Interface mutations in a minibinder against putative xanthine dehydrogenase subunit A

The target is a bacterial putative xanthine dehydrogenase subunit A.

Target sequence: MKQETLKRILSAQAAKQPIVLASNLETNEQLTLMQDQTDQPDWMLAAVGAAIRSDKSRVTEAPDGIPWFFNVFNPPLRLIIVGAVHIAQPLARMGLEAGYDVSVVDPRESFASPERFPNVALISEWPDEALQNLELDARTAVVTLTHDPKLDDPALHVALKSAAFYIGALGSKKTQAARQQRLTDAGFADAEIARICGPVGLNIGAKSPAEIAISILAEVTQALRQEHS

Starting minibinder sequence: RSAFEQLKEVARKHLGKDMSAEEFAQLDRLHEELKADISNRDLLDEYRNLRKKVYKYAKGKGDEDLLVEILSLMTAVDLEVEKAAD

Folding the sequences together gives this model.
């Protein structure tokens, strides 16, 4: 029933769960399918997964040749930037343009102003508390930019326990080695620490804050769209 | 602007030679009538048949992006109609 289908879509969105509306284009039969669905044919489960991963609705033919439309309703993409530093300004603007809901977390109120960060949620809480309250999900990218362990490490502690699809940390290779040791001492496993992209951003020779922001958003995009091989 | 206005714009631009003036008028009429009586079986059957025609016209263009856009907009219109009826 259409009203029941609408309610399922809205409920999934409120719960931050991906949902797909699959429609048989010959009969108008409709199914609401979740990411963890297990009671459908393999071809349909594959189509659901592909639609969710690509963020793209698509038409797929069933094995019997009947076309089905898979309309994807993903939770919003979120970019959480820890540190209202110079790099954060172009990164936030590019993140907004790329379709992310952008938040900047910095307890240092003099750094985070609406004039520097238009259309961005500014959060002046301590990073671990802020990230806990944001309820990080699989549609969330987290980037720590302060280069201060007192701010970056609490954020990373929360992010490494979450389903965030991307975790990046600014710093040299020497800084990353020191961070790895601190995280090991805090009880994180090597596999958890390995989730951190550090030094953050693709190695493209970036020099300016805007070029560094490009390298970061490119790496975030790569993590979002490319499957692990 | 609404998903229905977007659907009409896209259909006029890309399906204007395929859809008749009567079919565009049918789309307008069904949108208004279903908002007022979402459980009407005859209106739902007529709407389903019109959607099949629109699908065939869009598919006949051989443009996958257009087909996906039309189908997505028709679903968004369904959600708007269900929301307004509620």
């Amino acid at each position: 029933m259409k009203q029941e289908t609408l309610k399922r879509i809205l409920s999934a969105q409120a719960a931050k769960q991906p949902i797909v509306l699959a429609s048989n284009l010959e009969t108008n039969e409709q199914l609401t399918l979740m990411q963890d669905q297990t009671d459908q044919p393999d071809w349909m489960l594959a189509a659901v997964g592909a639609a969710i991963r690509s963020d793209k609705s698509r038409v797929t033919e069933a094995p019997d040749g009947i076309p089905w439309f898979f309309n994807v309703f993903n939770p919003p993409l979120r970019l959480i930037i820890v540190g209202a530093v110079h790099i954060a300004q172009p990164l936030a603007r590019m993140g907004l343009e790329a379709g992310y809901d952008v938040s900047v977390v910095d307890p240092r109120e003099s750094f985070a102003s609406p004039e520097r960060f238009p259309n961005v949620a500014l959060i002046s809480e301590w990073p671990d508390e802020a990230l806990q309250n944001l309820e990080l999900d699989a549609r969330t990218a987290v980037v720590t930019l302060t280069h201060d362990p007192k701010l970056d490490d609490p954020a990373l502690h929360v992010a490494l326990k979450s389903a965030a699809f991307y975790i990046g940390a600014l710093g040299s290779k020497k800084t990353q080695a020191a961070r790895q040791q601190r995280l090991t001492d805090a009880g994180f496993a090597d596999a958890e620490i390995a989730r951190i992209c550090g030094p953050v951003g693709l190695n493209i020779g970036a020099k300016s804050p805007a070029e560094i922001a490009i390298s970061i958003l490119a790496e975030v995009t790569q993590a979002l769209r490319q499957e692990h091989s | 602007r609404s998903a229905f206005e977007q659907l009409k714009e896209v259909a006029r631009k890309h399906l204007g030679k395929d859809m008749s003036a009567e079919e565009f008028a049918q789309l307008d009429r069904l949108h208004e009538e279903l908002k007022a009586d979402i459980s009407n079986r005859d209106l739902l059957d007529e709407y389903r048949n019109l959607r099949k025609k629109v699908y065939k016209y869009a598919k006949g263009k051989g443009d996958e992006d257009l087909l996906v856009e039309i189908l997505s907009l028709m679903t968004a219109v369904d959600l708007e109609v269900e929301k307004a009826a509620d």

All structures and binding outcomes here are computed predictions, not measurements.

1. Changing V to D at position 68 gives a far poorer predicted binder than the starting design. The valine, on binder helix 4, rests against target S57, whereas the aspartate variant cannot be placed reliably on the target. A likely reason is the cost of stripping water from a carboxylate where a small nonpolar group used to sit.

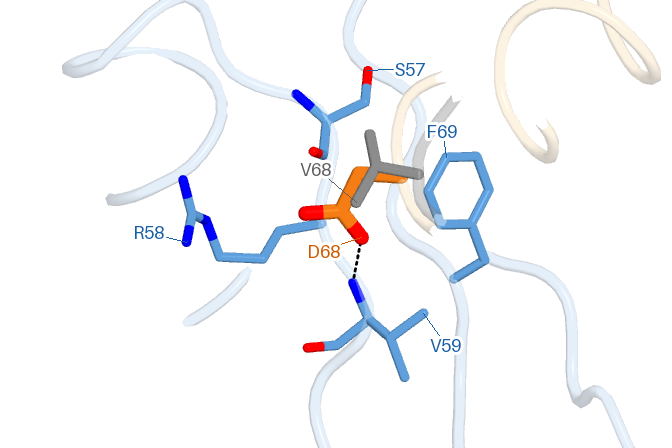
V to D at position 68, with the old side chain in gray, the new one in orange, and target S57, R58, V59 and F69 in blue. Throughout, dashed lines are the polar contacts of just the one model drawn; the description keeps to bonds found in a majority of the models.

2. With S to F at position 72, the variant is a poorer predicted binder than the start. This helix 4 serine only grazes target S57, F69 and N71. Such light contact need not mean there is room for a phenyl ring, though with no dependable pose for the variant, crowding remains an inference.

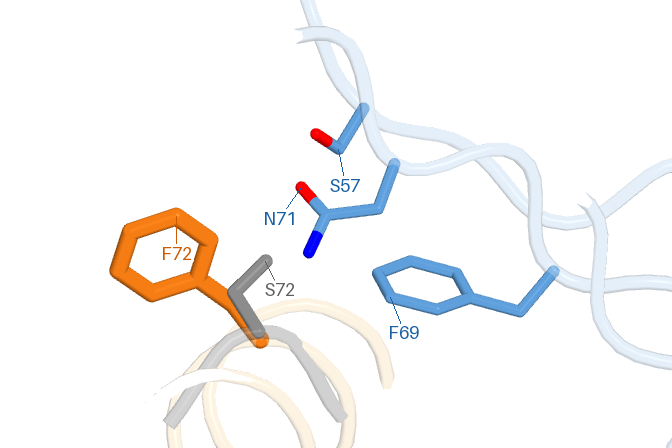
S to F at position 72, beside target S57, F69 and N71.

3. Mutating V to Y at position 68 makes a much poorer predicted binder. In place of valine's defined contact with target S57, the whole docking arrangement becomes uncertain. Tyrosine is neutral, so charge cannot be the only difficulty at this position; its long aromatic side chain may simply not fit.

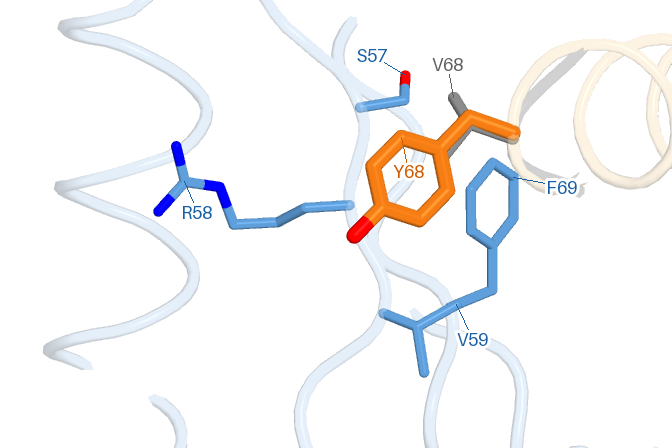
V to Y at position 68, with target S57, R58, V59 and F69.

4. The variant with L to V at position 71 is a far poorer predicted binder. The leucine extends from helix 4 to lie against target L25 and F69, and no trustworthy complex emerges with valine. Although still hydrophobic, valine is shorter and less comfortable in a helix, so it probably fails to fill the same space.

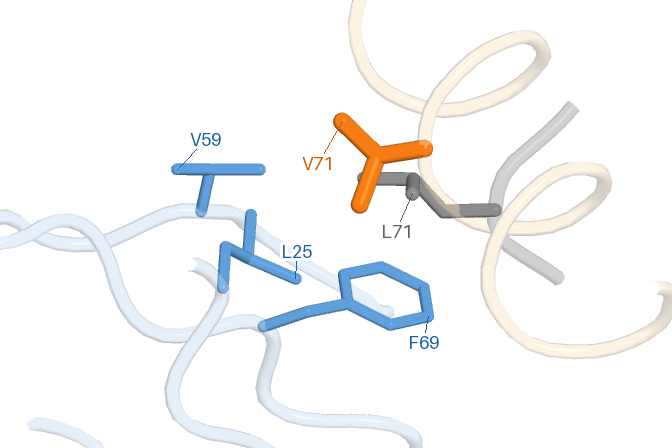
L to V at position 71, facing target L25, V59 and F69.

5. Combining L to F at position 71 with S to K at position 72 yields a much poorer predicted binder. The pair replaces both the leucine that meets target L25 and F69 and the serine that skims S57, F69 and N71. The resulting pose is too uncertain to interpret, and this variant alone cannot separate the effect of the ring from that of the lysine.

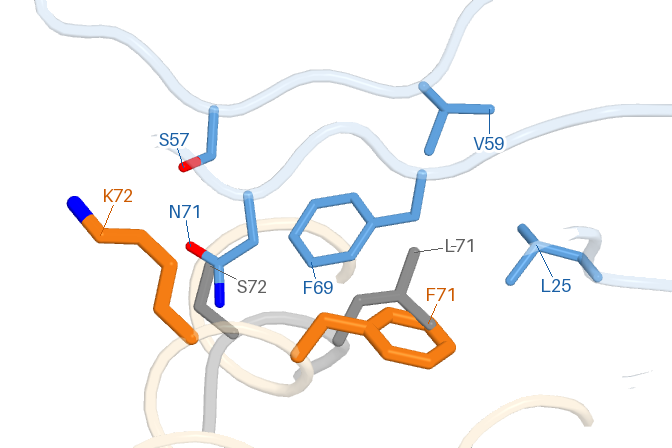
L to F at position 71 and S to K at position 72, with target L25, S57, V59, F69 and N71.

6. On its own, L to F at position 71 also gives a far poorer predicted binder. Again no reliable pose emerges, so the phenylalanine is damaging even without the lysine. Taken with the valine result, this suggests that target L25 and F69 select for leucine's shape as well as its hydrophobicity. The starting design remains the current lead.

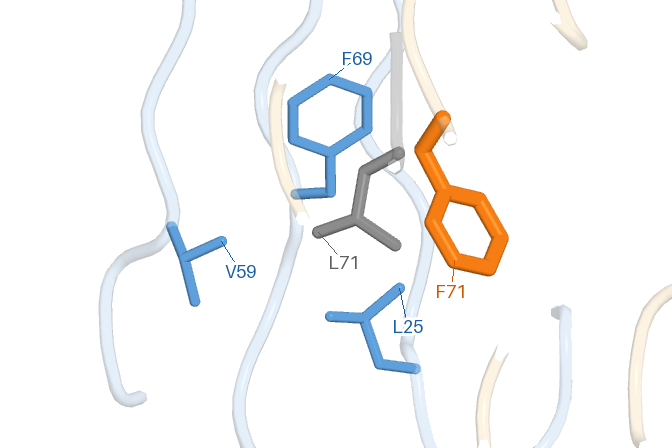
L to F at position 71, next to target L25, V59 and F69.

7. Replacing T with H at position 75 produces a better predicted binder, which becomes the current lead. On helix 4, threonine simply leans on target N71. Histidine hydrogen bonds to that residue and also reaches target L21 and F69. The imidazole plausibly suits this mixed surface because it offers a flat face to nonpolar neighbors and a ring nitrogen to the amide. The gain comes even though binder R48 loses its contact with target N28.

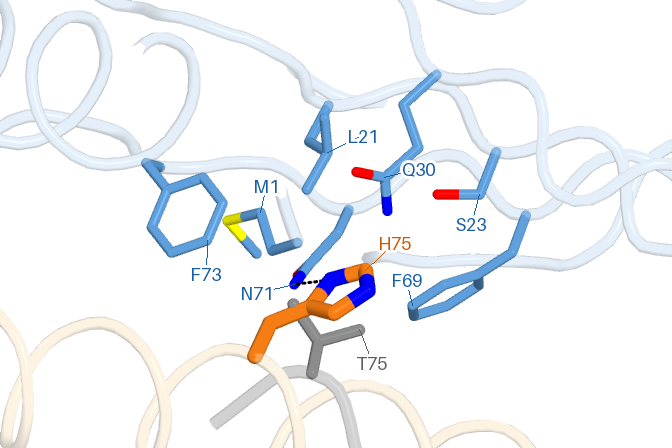
T to H at position 75, among target residues including L21, S23, F69, N71 and F73.

8. Adding R to Q at position 41 makes a better predicted binder again. Neither side chain at this helix 3 position holds a consistent contact with the target, so the contacts do not explain the improvement. The current lead now carries both Q41 and H75.

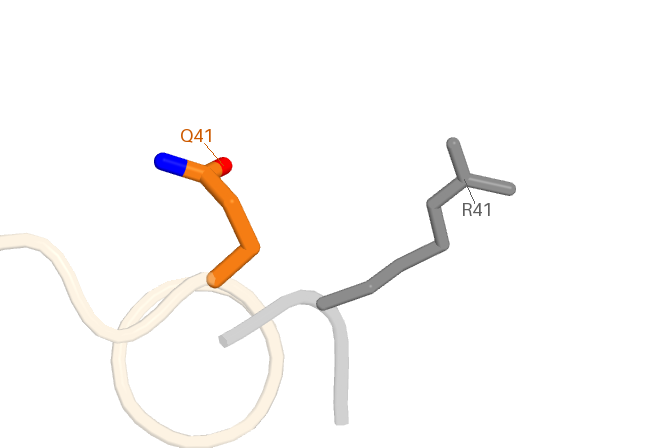
R to Q at position 41, with the previous binder superimposed on the new pose and no target residue near enough to draw.

9. Together, S to N at position 72 and L to F at position 79 give a poorer predicted binder than the current lead. Asparagine turns serine's glancing contacts into a hydrogen bond with target N71. Farther along helix 4, leucine lies against target L6, I9, L10 and F73; phenylalanine keeps most of these but trades L10 for M1. Elsewhere the binder's gains include hydrogen bonds from K52 to the target E26 backbone and from H75 to target S23, while its H75, D78 and E82 lose touch with target M1, L6 and K7, respectively. The new hydrogen bonds may not repay the disturbed packing, but neither mutation can be singled out.

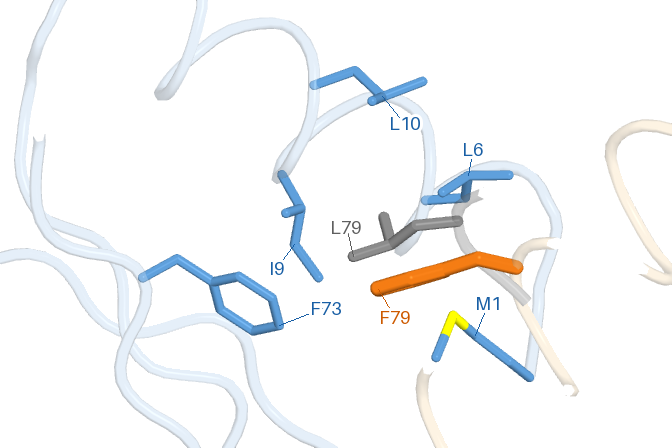
L to F at position 79, with target M1, L6, I9, L10 and F73.

10. Introducing V to W at position 68 leaves a far poorer predicted binder. In the current lead, valine nestles against target S57, R58 and F69, while the tryptophan variant has no convincing placement. As with tyrosine, the simplest reading is that a large ring cannot fit where helix 4 approaches the target.

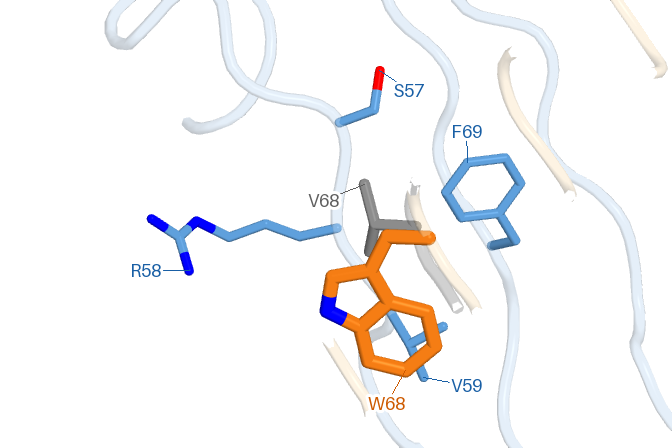
V to W at position 68, alongside target S57, R58, V59 and F69.

11. After E to T at position 82, the variant is about as good a predicted binder as the current lead, and the mutation is not kept. Glutamate, near the end of helix 4, stretches along target L6, K7 and L10. The shorter threonine reaches only L6, and binder D78 loses its own contact with that leucine. These contacts appear to contribute little, or threonine compensates in some unseen way.

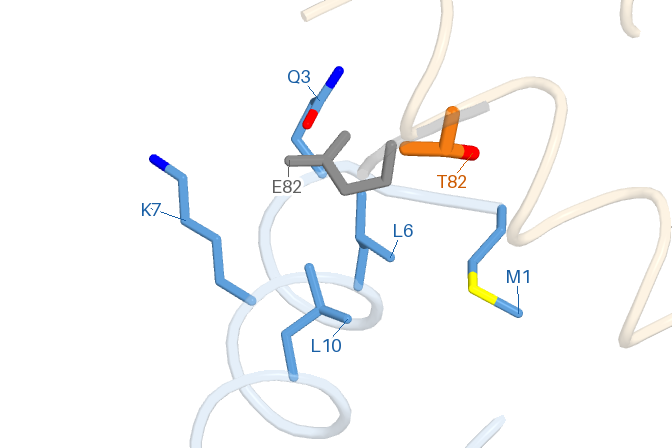
E to T at position 82, near target M1, Q3, L6, K7 and L10.

12. Pairing R to M at position 48 with D to I at position 78 gives a better predicted binder, and both mutations join the current lead. On helix 3, arginine has no persistent partner, whereas methionine settles against target M1 and N28. On helix 4, isoleucine meets the same target M1 and L6 as aspartate, but presents hydrocarbon to them in place of a charge. Binder I38 now also touches target L6, binder L44 meets target K2, and binder Q41 hydrogen bonds to the target M1 backbone. A more nonpolar surface seems to accommodate the target's N terminus better, although the share due to each mutation is unknown.

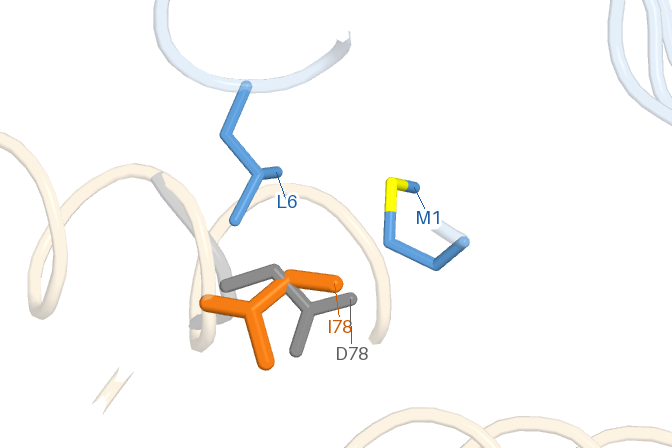
D to I at position 78, beside target M1 and L6.

13. Shortening L to V at position 67 results in an essentially equivalent predicted binder, so the current lead stands. The helix 4 leucine rests on target V59, which valine scarcely reaches. Meanwhile binder R51 exchanges its contact with target L25 for a hydrogen bond to S23, and binder K52 comes against target E26. Side chain length apparently matters much less here than at position 71.

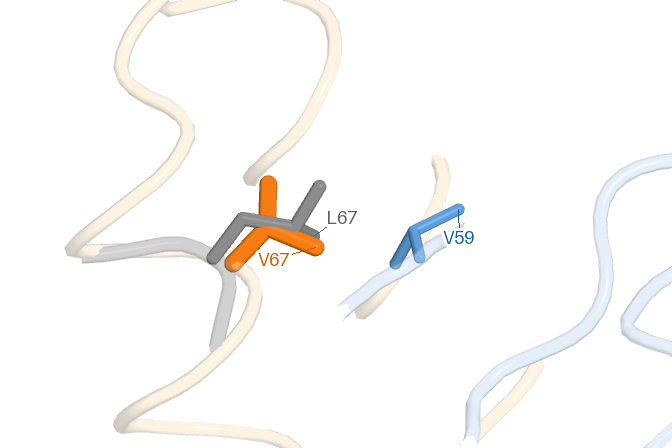
L to V at position 67, opposite target V59.

14. The variant carrying M to H at position 48 and V to E at position 68 is a much poorer predicted binder. Histidine retains methionine's contact with target N28 but swaps packing against M1 for a hydrogen bond to its backbone. Glutamate stays against target S57 and adds a backbone hydrogen bond there, and binder K59 forms a salt bridge with target E61. However, binder I38, Q41 and L44 lose their respective contacts with target L6, M1 and K2. That loss and the cost of desolvating glutamate could outweigh the new polar interactions. This would agree with the aspartate result at position 68, though the two mutations are not separated.

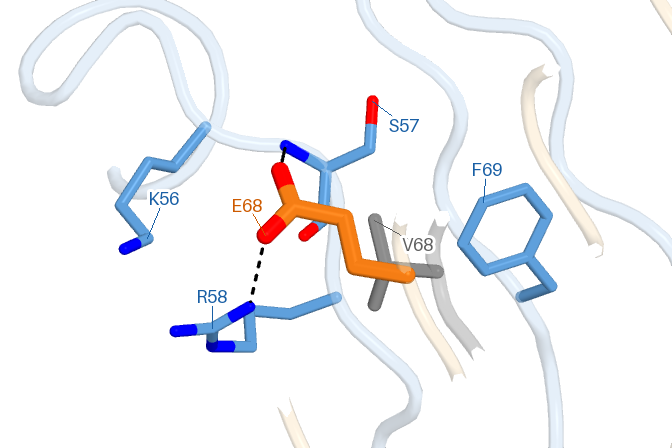
V to E at position 68, with target K56, S57, R58 and F69.

15. Going from L to W at position 79 makes a far poorer predicted binder. Tryptophan touches the same target L6, I9, L10 and F73 as leucine, so the clues lie elsewhere. Binder I38 and L44 come away from target L6 and K2, and binder R51 loses its hydrogen bond to target N28, despite gains such as a salt bridge from binder K59 to target E61. The indole may wedge the helices out of their preferred seating, which would also fit the earlier variant containing F79.

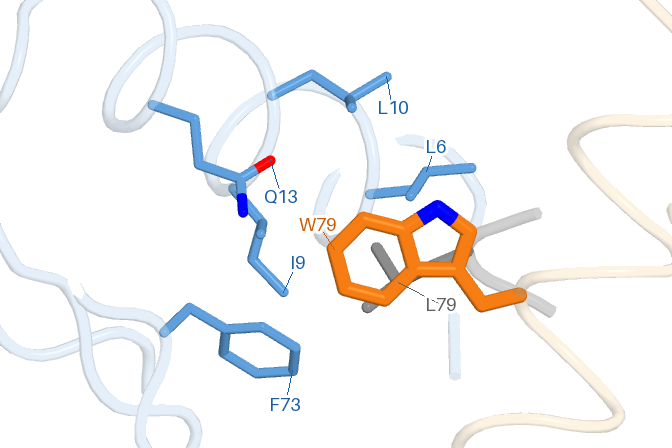
L to W at position 79, among target L6, I9, L10, Q13 and F73.

16. With S to K at position 39, the design is neither a better nor a poorer predicted binder to any clear degree, and the current lead is retained. Serine, in a binder loop, only brushes target Q3. Lysine makes fuller contact with it, while binder L44 loses target K2. These changes may offset each other, or both may be minor.

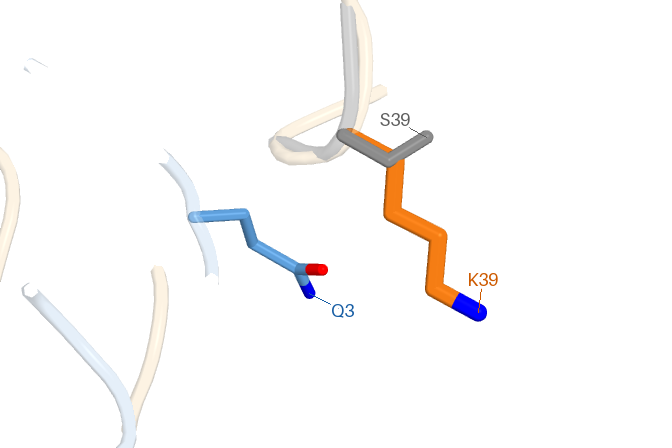
S to K at position 39, next to target Q3.

The best design overall is variant 12, a far better predicted binder than the start, with a confidently modelled interface. It carries R to Q at position 41, R to M at position 48, T to H at position 75 and D to I at position 78.

Final sequence: RSAFEQLKEVARKHLGKDMSAEEFAQLDRLHEELKADISNQDLLDEYMNLRKKVYKYAKGKGDEDLLVEILSLMHAVILEVEKAAD

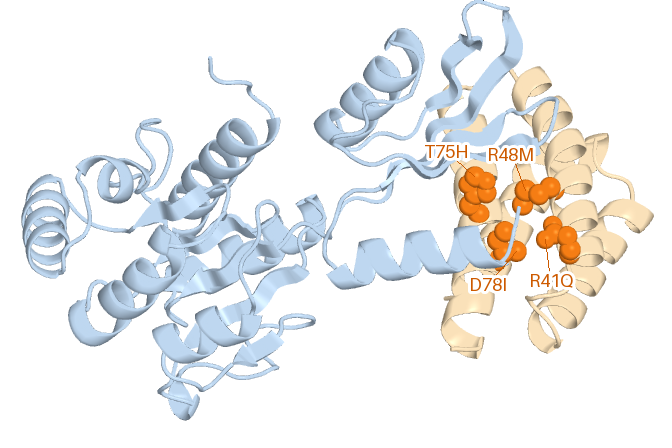
The whole final complex, with the target in pale blue, the binder in pale orange, and side chains that differ from the start as orange spheres.

The predictions favor a closely fitted face along binder helix 4. That means a compact, nonpolar valine at 68 against target S57, leucine at 71 against target L25 and F69, and leucine at 79 on the patch formed by target L6, I9, L10 and F73. Between them, histidine is preferred to threonine at 75, where it combines packing with a hydrogen bond to target N71, and position 72 fares best as a small serine.

Around the target's N terminus, the predictions favor the nonpolar binder pair M48 and I78 over the original charged residues, along with glutamine at 41. Helix 3 supplies further polar contacts, with binder N49 and R51 hydrogen bonding to target N28 and binder K52 to the target E26 backbone. Binder positions 39, 67 and 82 tolerate the substitutions tried. The changes to avoid are acidic or aromatic residues at 68, a shorter or aromatic side chain at 71, and bulky rings at 72 or 79. On this surface, extra hydrogen bonds and salt bridges do not appear to improve predicted binding when they come at the expense of the nonpolar fit.